A methionine in a loop of the YtkA-like domain-containing protein lay against the second binding loop (CDR2) of a nanobody, with a lysine, a tryptophan and a tyrosine gathered around it. Other methionines, a proline and a tryptophan on the target extended this greasy patch, while the nanobody's third loop (CDR3) reached toward a target lysine.

The target sequence: MKKVLLLMVVSMLLVACNGKKEIKVEEQPKANEMSRFSVKITEGGKAVDDFKGTATFQMKGMDHGTIEANLNHQQDGIYENEIKLPMAGKWTAKIKGNNIDKTIELDIK

The starting nanobody: QLQLVESGGGLVQAGGSMRLSCAASRNVASLDVGWHRQAPGKQRELVAKIWGKAPYDADSVKGRFTISRDNTKNTVYLQMNSLKVEDTAVYYCAAENVRTLKEYWGQGTQVTVSS

The two are predicted to dock like this:
Amino acid sequence: MKKVLLLMVVSMLLVACNGKKEIKVEEQPKANEMSRFSVKITEGGKAVDDFKGTATFQMKGMDHGTIEANLNHQQDGIYENEIKLPMAGKWTAKIKGNNIDKTIELDIK
Amino acid sequence: QLQLVESGGGLVQAGGSMRLSCAASRNVASLDVGWHRQAPGKQRELVAKIWGKAPYDADSVKGRFTISRDNTKNTVYLQMNSLKVEDTAVYYCAAENVRTLKEYWGQGTQVTVSS
């Protein structure tokens, strides 16, 4: 088929994928010890390397006592820090910065 | 500056109960407060702790020990039931600031469980 048709399909795929922001947990922390938390941030399938923001951890069922860490860029959309979460159980991590504000559930061991 | 003072230890028969108290010199509501124990020749181990209203107890004491806190008295309690000879140890109260990780420790109280 013609080159014009291929160009239209590529354009429509780029529009459909653009702007979707995703956060994937690469490593979750362990309870009661200083341990690594890392996430990969993508937009439209591409690594986001300019995110500036924080992760705020809250244990489910507690309205107070959040724990916050900056997220430091490693490479290829990966952001990390070390954190100590005092309890195992169900937590939320709120990733906030730039135009990203997403909450992730964690099951901390 | 925070001081922690344990009390309530002593001798008890196996199967018995005992309550330990940890009196803090100031409010500890924001701290991770708990009990550790060290038996002779063994490493010190976490027994139970409480952060906010979230309690934790180690597998070795699960269902037998209950931690609680009274913030109006700046006191944390460890209720120990169904005591075993293996529970014999010095019990230490400890607190940790979860943001700075600064630790505070009491001097310990002996618990001896006789068969």

A script mutated the nanobody, building each design on the best one so far, called the baseline. All structures and binding outcomes here were computed, and none was measured. Residues are numbered sequentially along each chain, with no antibody numbering scheme, and the methionine above is the target's Met87.

What Lys49 to Phe together with Tyr56 to Phe did to predicted binding was weaken it severely. In the baseline, both CDR2 residues rested on the target's Met87, and Lys49 also hydrogen-bonded to the target's Asn32 and the backbone of its Pro86. Phenylalanine's side chain cannot form those bonds, a plausible cause, but the variant had no reliable pose and the two mutations could not be separated.

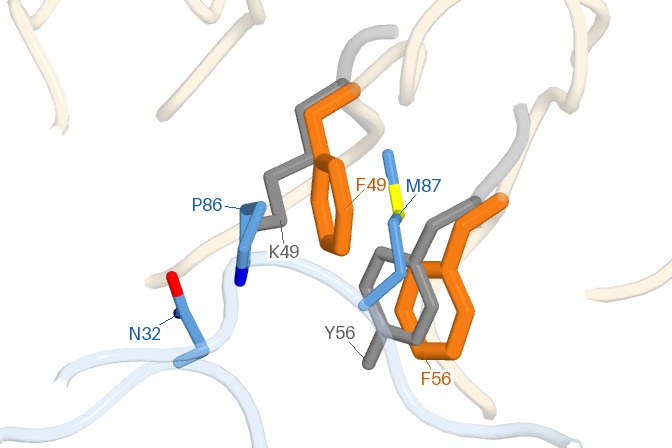
Lys49 to Phe and Tyr56 to Phe overlaid on the baseline pose, with old side chains gray, new ones orange, and target Asn32, Pro86 and Met87 blue. Dashes in these pictures mark polar contacts in a single prediction; some don't hold up in repeat predictions, and the text doesn't count them.

When the binder underwent Arg99 to Thr, its complex was predicted to form less readily. This CDR3 arginine had hydrogen-bonded to the backbone of the target's Thr66, which the threonine only grazed. The new side chain was probably too short to bridge the gap.

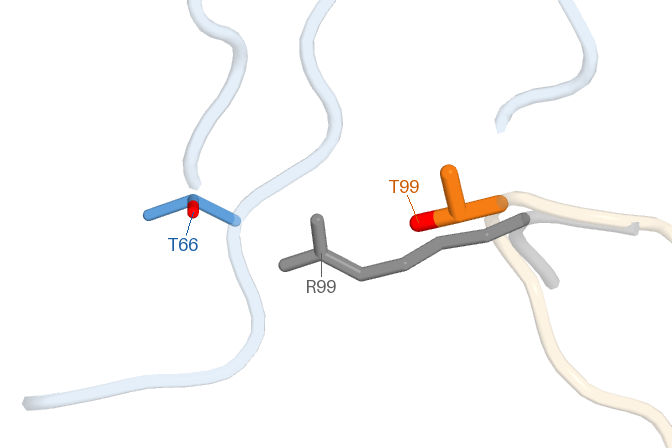
Arg99 to Thr beside target Thr66.

Taken on its own, Trp51 to Tyr appeared binding-neutral in the model. The CDR2 tryptophan lay across the target's Met59, Met62, Gly65, Pro86, Met87 and Trp91, and tyrosine kept all but Gly65. Flexible methionine side chains mold well around aromatic rings, which may be why either ring served. The baseline kept its tryptophan.

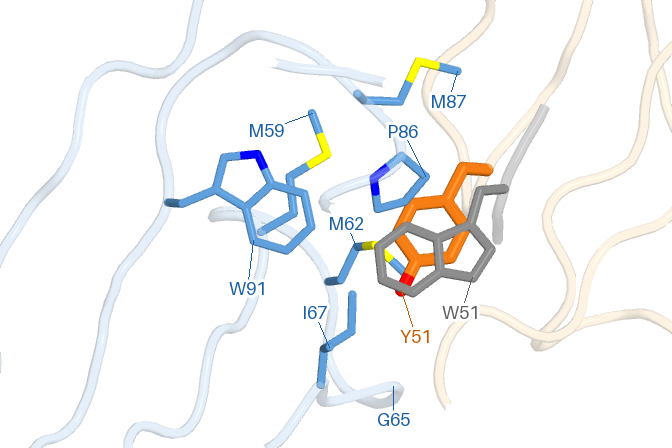
Trp51 to Tyr among target Met59, Met62, Gly65, Pro86, Met87 and Trp91.

All told, the Lys49 to Tyr variant was expected to bind far more weakly. It could not be placed on the target with confidence. Tyrosine can donate a hydrogen bond, but its rigid ring presumably could not follow the lysine's path along the target's Met87 to Asn32 and the Pro86 backbone.

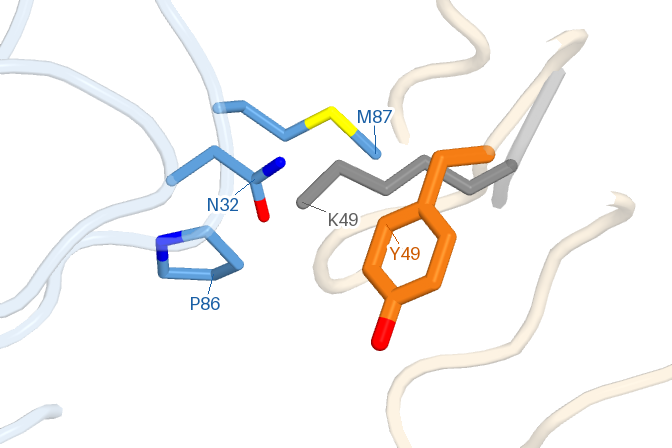
Lys49 to Tyr overlaid on the baseline pose, near target Asn32, Pro86 and Met87.

The next design tried Arg99 to Gln with Leu101 to Asp, and binding dropped steeply, per the model. In the baseline, Arg99 bonded to the target's Thr66 backbone and Leu101 leaned on the target's Lys84. An aspartate might seem a natural partner for lysine, but much of a lysine is hydrocarbon, which leucine can cover and aspartate cannot. With no dependable pose for this double mutant, that explanation remained a guess.

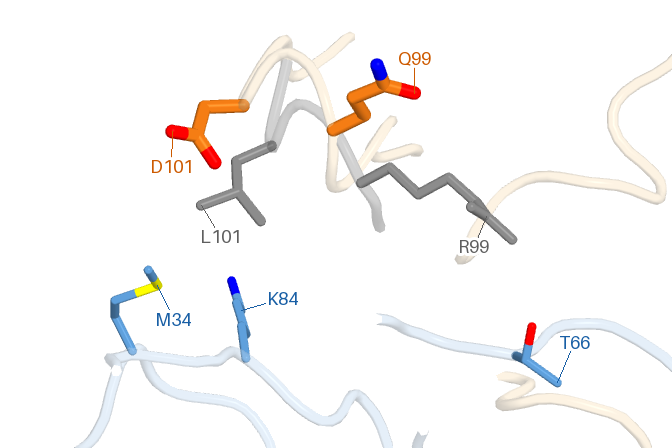
Arg99 to Gln and Leu101 to Asp overlaid on the baseline pose, near target Met34, Thr66 and Lys84.

What Lys49 to Leu did to modelled binding was weaken it greatly. No convincing complex emerged. Leucine offered a greasy surface for the target's Met87 but nothing to bond with its Asn32 or Pro86 backbone, suggesting that the lysine's amino tip mattered and that avoiding a bulky ring was not enough.

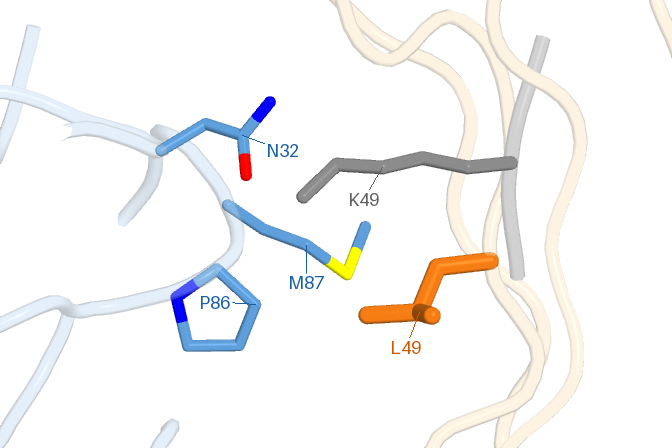
Lys49 to Leu near target Asn32, Pro86 and Met87.

With Ala54 to Trp and Leu101 to Glu, the complex was predicted to form much less readily. The small CDR2 alanine had touched the target's Met59, and the leucine its Lys84, but the variant's placement was uncertain. Tryptophan may have crowded the methionine patch, or an acid may again have been a poor substitute for leucine. Neither mutation was tested alone.

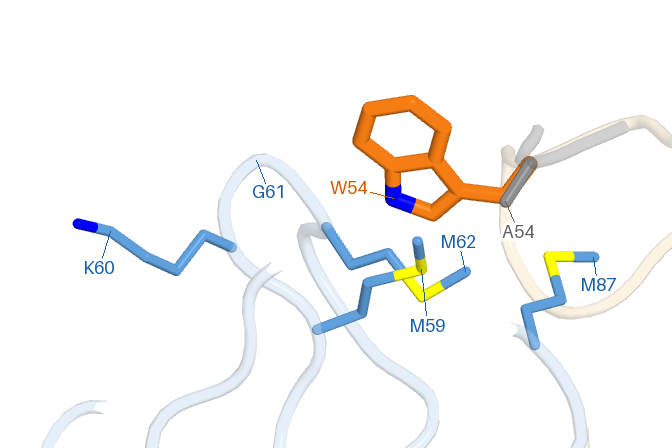
Ala54 to Trp near target Met59, Lys60, Gly61, Met62 and Met87.

Taken as a pair, Glu96 to Tyr and Val98 to Ile appeared to disfavor binding strongly in the model. In the baseline's CDR3, Glu96 formed a salt bridge with the target's Lys84, and Val98 nestled against the target's Ile67 and Pro86. Losing the charge pair was the obvious suspect, though without a trustworthy pose, crowding by the larger isoleucine could not be excluded.

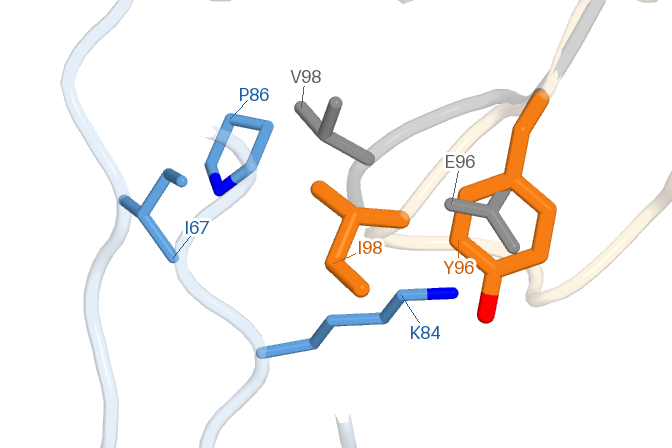
Glu96 to Tyr and Val98 to Ile overlaid on the baseline pose, near target Ile67, Lys84 and Pro86.

All told, the Arg99 to Gln variant was predicted to bind far more strongly, and it became the baseline. The hydrogen bond moved from the backbone of the target's Thr66, in a loop, to that of Glu68, in a strand. Glutamine's amide can both donate and accept hydrogen bonds, which likely suited that stretch of backbone. This also pointed to Leu101 to Asp as the trouble in the earlier pairing.

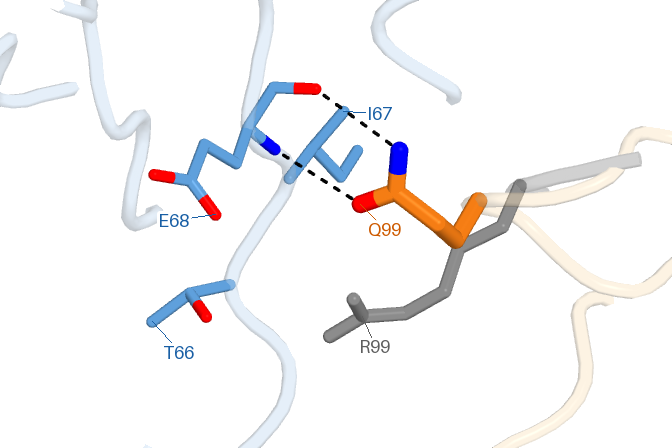
Arg99 to Gln beside target Thr66, Ile67 and Glu68.

Val98 to Pro was tried, and computed binding fell sharply. The valine had sat against the target's Ile67 and Pro86, whereas the proline variant found no clear docking position. Proline restricts the backbone and lacks an amide hydrogen, so it may have distorted CDR3 right beside the binder's Gln99.

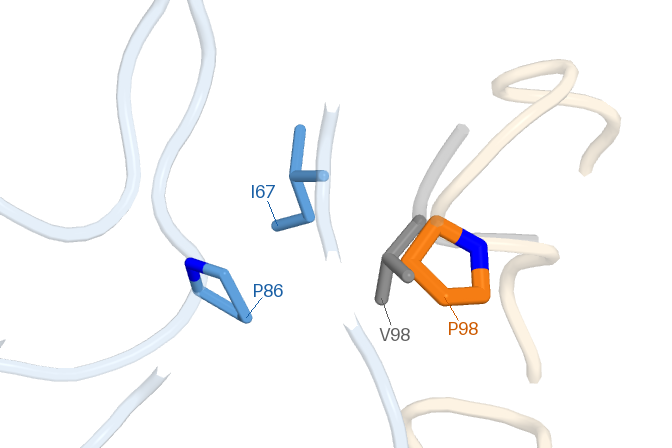
Val98 to Pro overlaid on the baseline pose, near target Ile67 and Pro86.

What Ala29 to Val and Ser30 to Lys did to predicted binding was strengthen it, and both were carried forward. Neither position, in the first binding loop (CDR1), made a consistent contact with the target before or after. The contacts therefore did not explain the gain, and neither mutation could be credited alone.

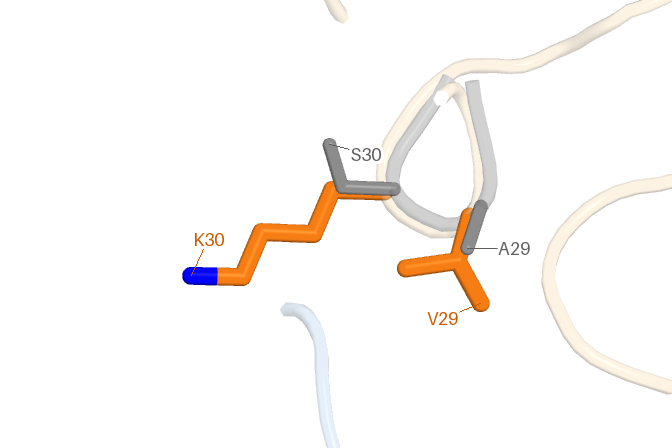
Ala29 to Val and Ser30 to Lys, with no target residue near enough to draw.

When the binder underwent Asp32 to Leu, its complex was expected to form less readily. The CDR1 aspartate had only brushed the target's Pro86 and Met87. Leucine settled against Pro86, and the binder's Trp51 picked up a contact with the target's Ile67, so the result ran against the added packing. Perhaps the aspartate helped organize the binder's own loops.

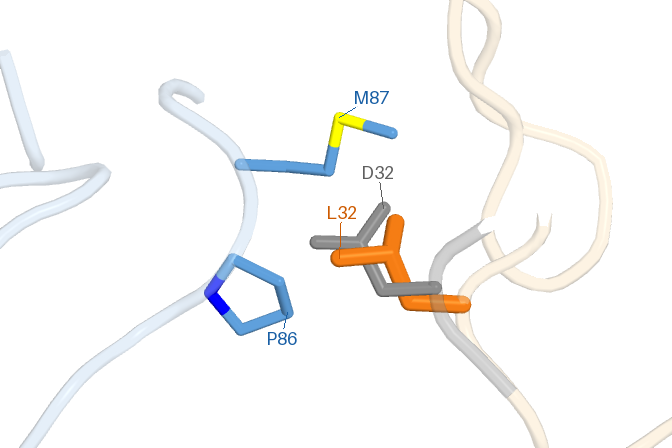
Asp32 to Leu near target Pro86 and Met87.

Taken on its own in the updated baseline, Lys49 to Tyr appeared to disfavor modelled binding heavily. The lysine had still been bonding to the target's Asn32 and Pro86 backbone while lying on Met87, and the tyrosine variant again lacked a reliable pose. Gains elsewhere had apparently not made those interactions dispensable.

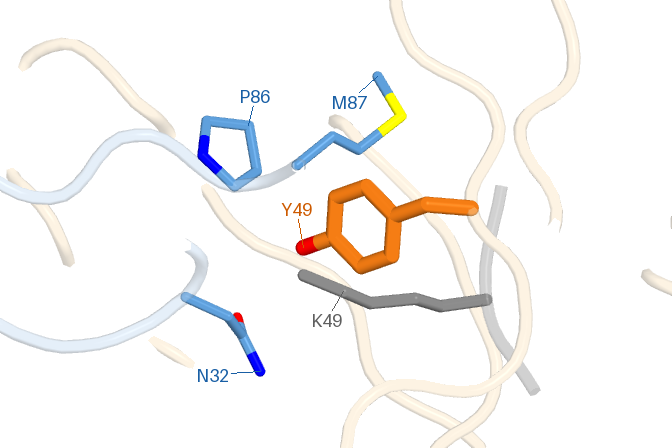
Lys49 to Tyr near target Asn32, Pro86 and Met87.

All told, the Ala54 to Lys variant was predicted to bind about as well as the baseline, which kept alanine. Both side chains touched the target's Met59 and Met87, and in the variant the binder's Glu96 gained packing against the target's Lys84. Lysine's flexible stem probably stood in for alanine's methyl group, so this position seemed to have some room.

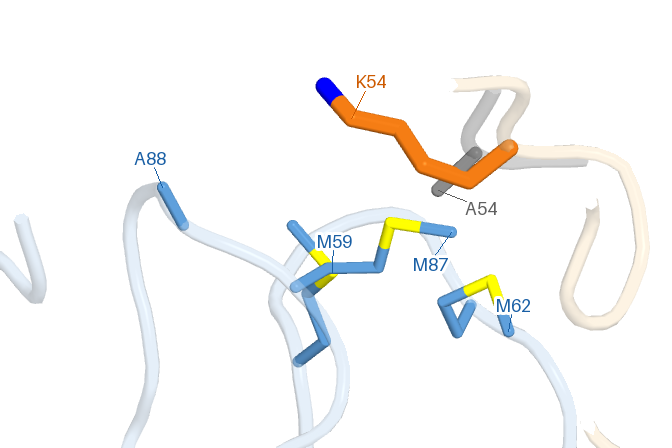
Ala54 to Lys near target Met59, Met62, Met87 and Ala88.

The next design tried Pro55 to Thr, and binding rose, per the model, so threonine joined the baseline. Old and new residues alike only skimmed the target's Met87. Removing proline's constraint may have let CDR2 sit more comfortably, but the contacts showed no cause.

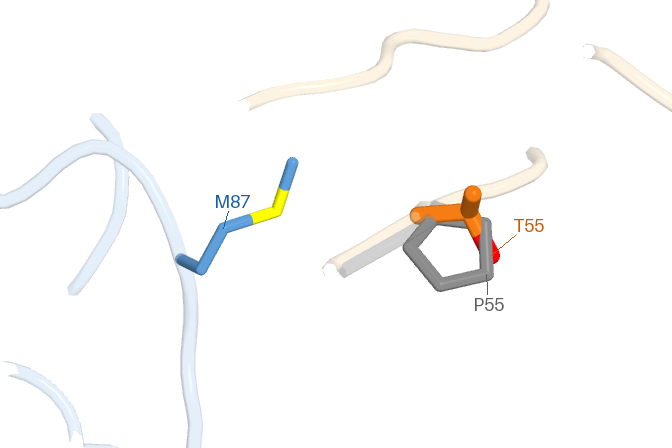
Pro55 to Thr beside target Met87.

What Gln99 to Arg did to computed binding was weaken it. Restoring the original residue removed the hydrogen bond to the target's Glu68 backbone and left only a glancing contact with its Thr66. The preference for glutamine thus held after the changes in CDR1 and CDR2.

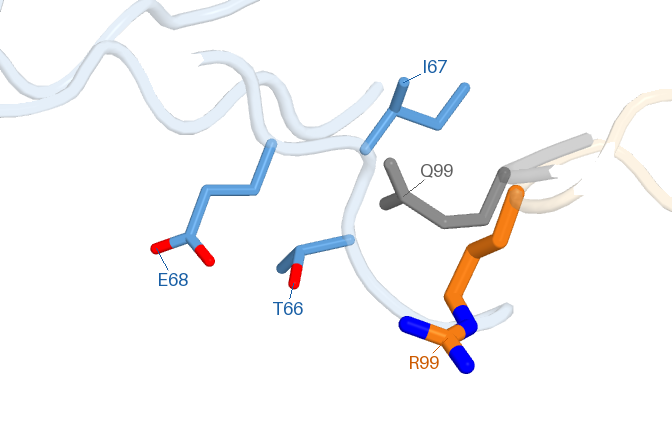
Gln99 to Arg beside target Thr66, Ile67 and Glu68.

With Trp51 to Ile, the complex was predicted to form far less readily. Tryptophan had spanned the target's patch from Met59 and Met62 to Pro86, Met87 and Trp91, and the isoleucine variant could not be docked convincingly. Since tyrosine had been tolerated, the position seemed to need a broad, flat ring, which a branched hydrophobic side chain could not imitate.

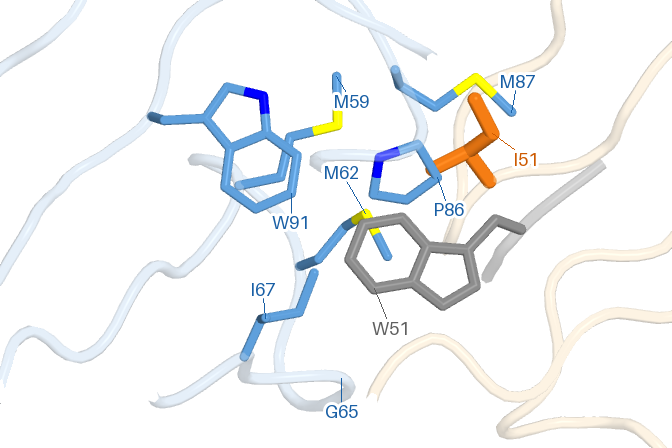
Trp51 to Ile overlaid on the baseline pose, among target Met59, Met62, Pro86, Met87 and Trp91.

Taken on its own, Ile50 to Leu appeared to disfavor binding strongly in the prediction. The isoleucine had scarcely reached the target's Met87, and the variant's pose was uncertain, so direct contacts offered little explanation. Lying between the binder's Lys49 and Trp51, this residue may have held both in place in a way that depended on its exact branching.

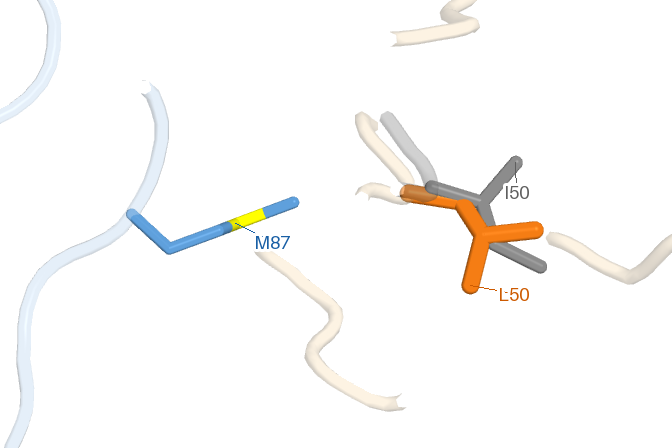
Ile50 to Leu overlaid on the baseline pose, near target Met87.

All told, the variant with Tyr56 to Asp and Val98 to Pro was expected to bind much more weakly. It gave no credible complex. Aspartate put a charge where a ring had rested on the target's Met87, and proline replaced the valine that met the target's Ile67 and Pro86. Because the proline had already been very damaging alone, this design said little about position 56.

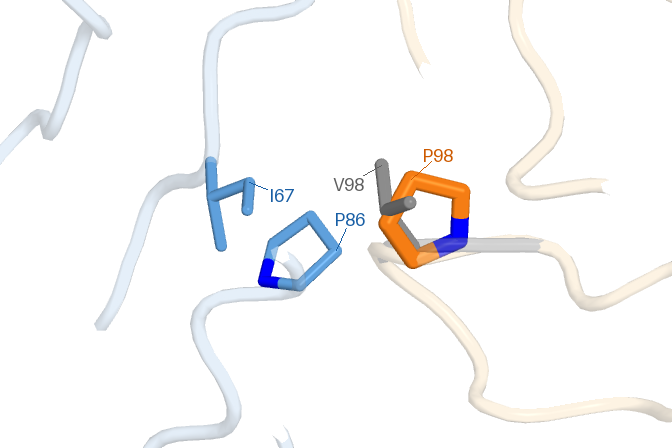
Val98 to Pro overlaid on the baseline pose, near target Ile67 and Pro86.

The best design overall carried Ala29 to Val, Ser30 to Lys, Pro55 to Thr and Arg99 to Gln. It was predicted to bind far better than the starting nanobody, with a confidently modelled interface.

Its sequence: QLQLVESGGGLVQAGGSMRLSCAASRNVVKLDVGWHRQAPGKQRELVAKIWGKATYDADSVKGRFTISRDNTKNTVYLQMNSLKVEDTAVYYCAAENVQTLKEYWGQGTQVTVSS

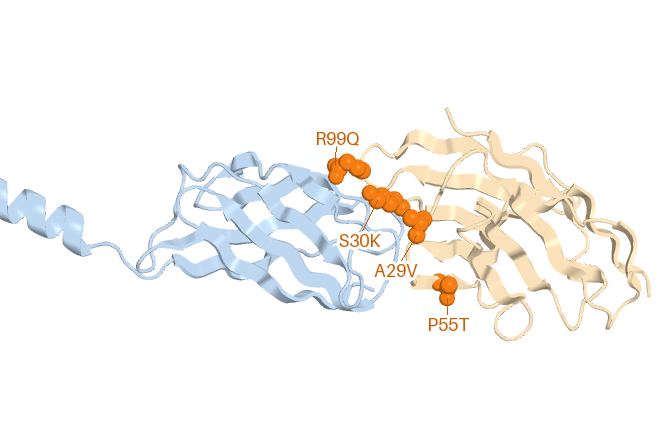
The whole final complex, with the target pale blue, the binder pale orange and the side chains that differ from the start as orange spheres.

The predictions favored a binder that covered the target's methionine patch and placed polar groups precisely around it. In CDR2, that meant an aromatic ring at position 51, either tryptophan or tyrosine, and a lysine at 49 bonding to the target's Asn32 and Pro86 backbone, with isoleucine kept between them. Position 54 accepted alanine or lysine, and Tyr56 rested on the target's Met87, although it was never changed alone.

In CDR3, the models preferred glutamine at 99, reaching the target's Glu68 backbone, and valine at 98 against its Ile67 and Pro86. The best design also kept Glu96 paired with the target's Lys84 and Leu101 against its Met34 and Lys84, though the evidence for both came from double mutants. Thr55 and the Val29 and Lys30 pair helped with little or no target contact.

The changes to avoid, by these predictions, were aromatic or greasy replacements for Lys49, leucine at 32 or 50, isoleucine at 51, proline at 98, threonine or arginine at 99, and probably an acid at 101. Although the site was greasy, trading the binder's polar interface residues for hydrophobic ones never improved predicted binding.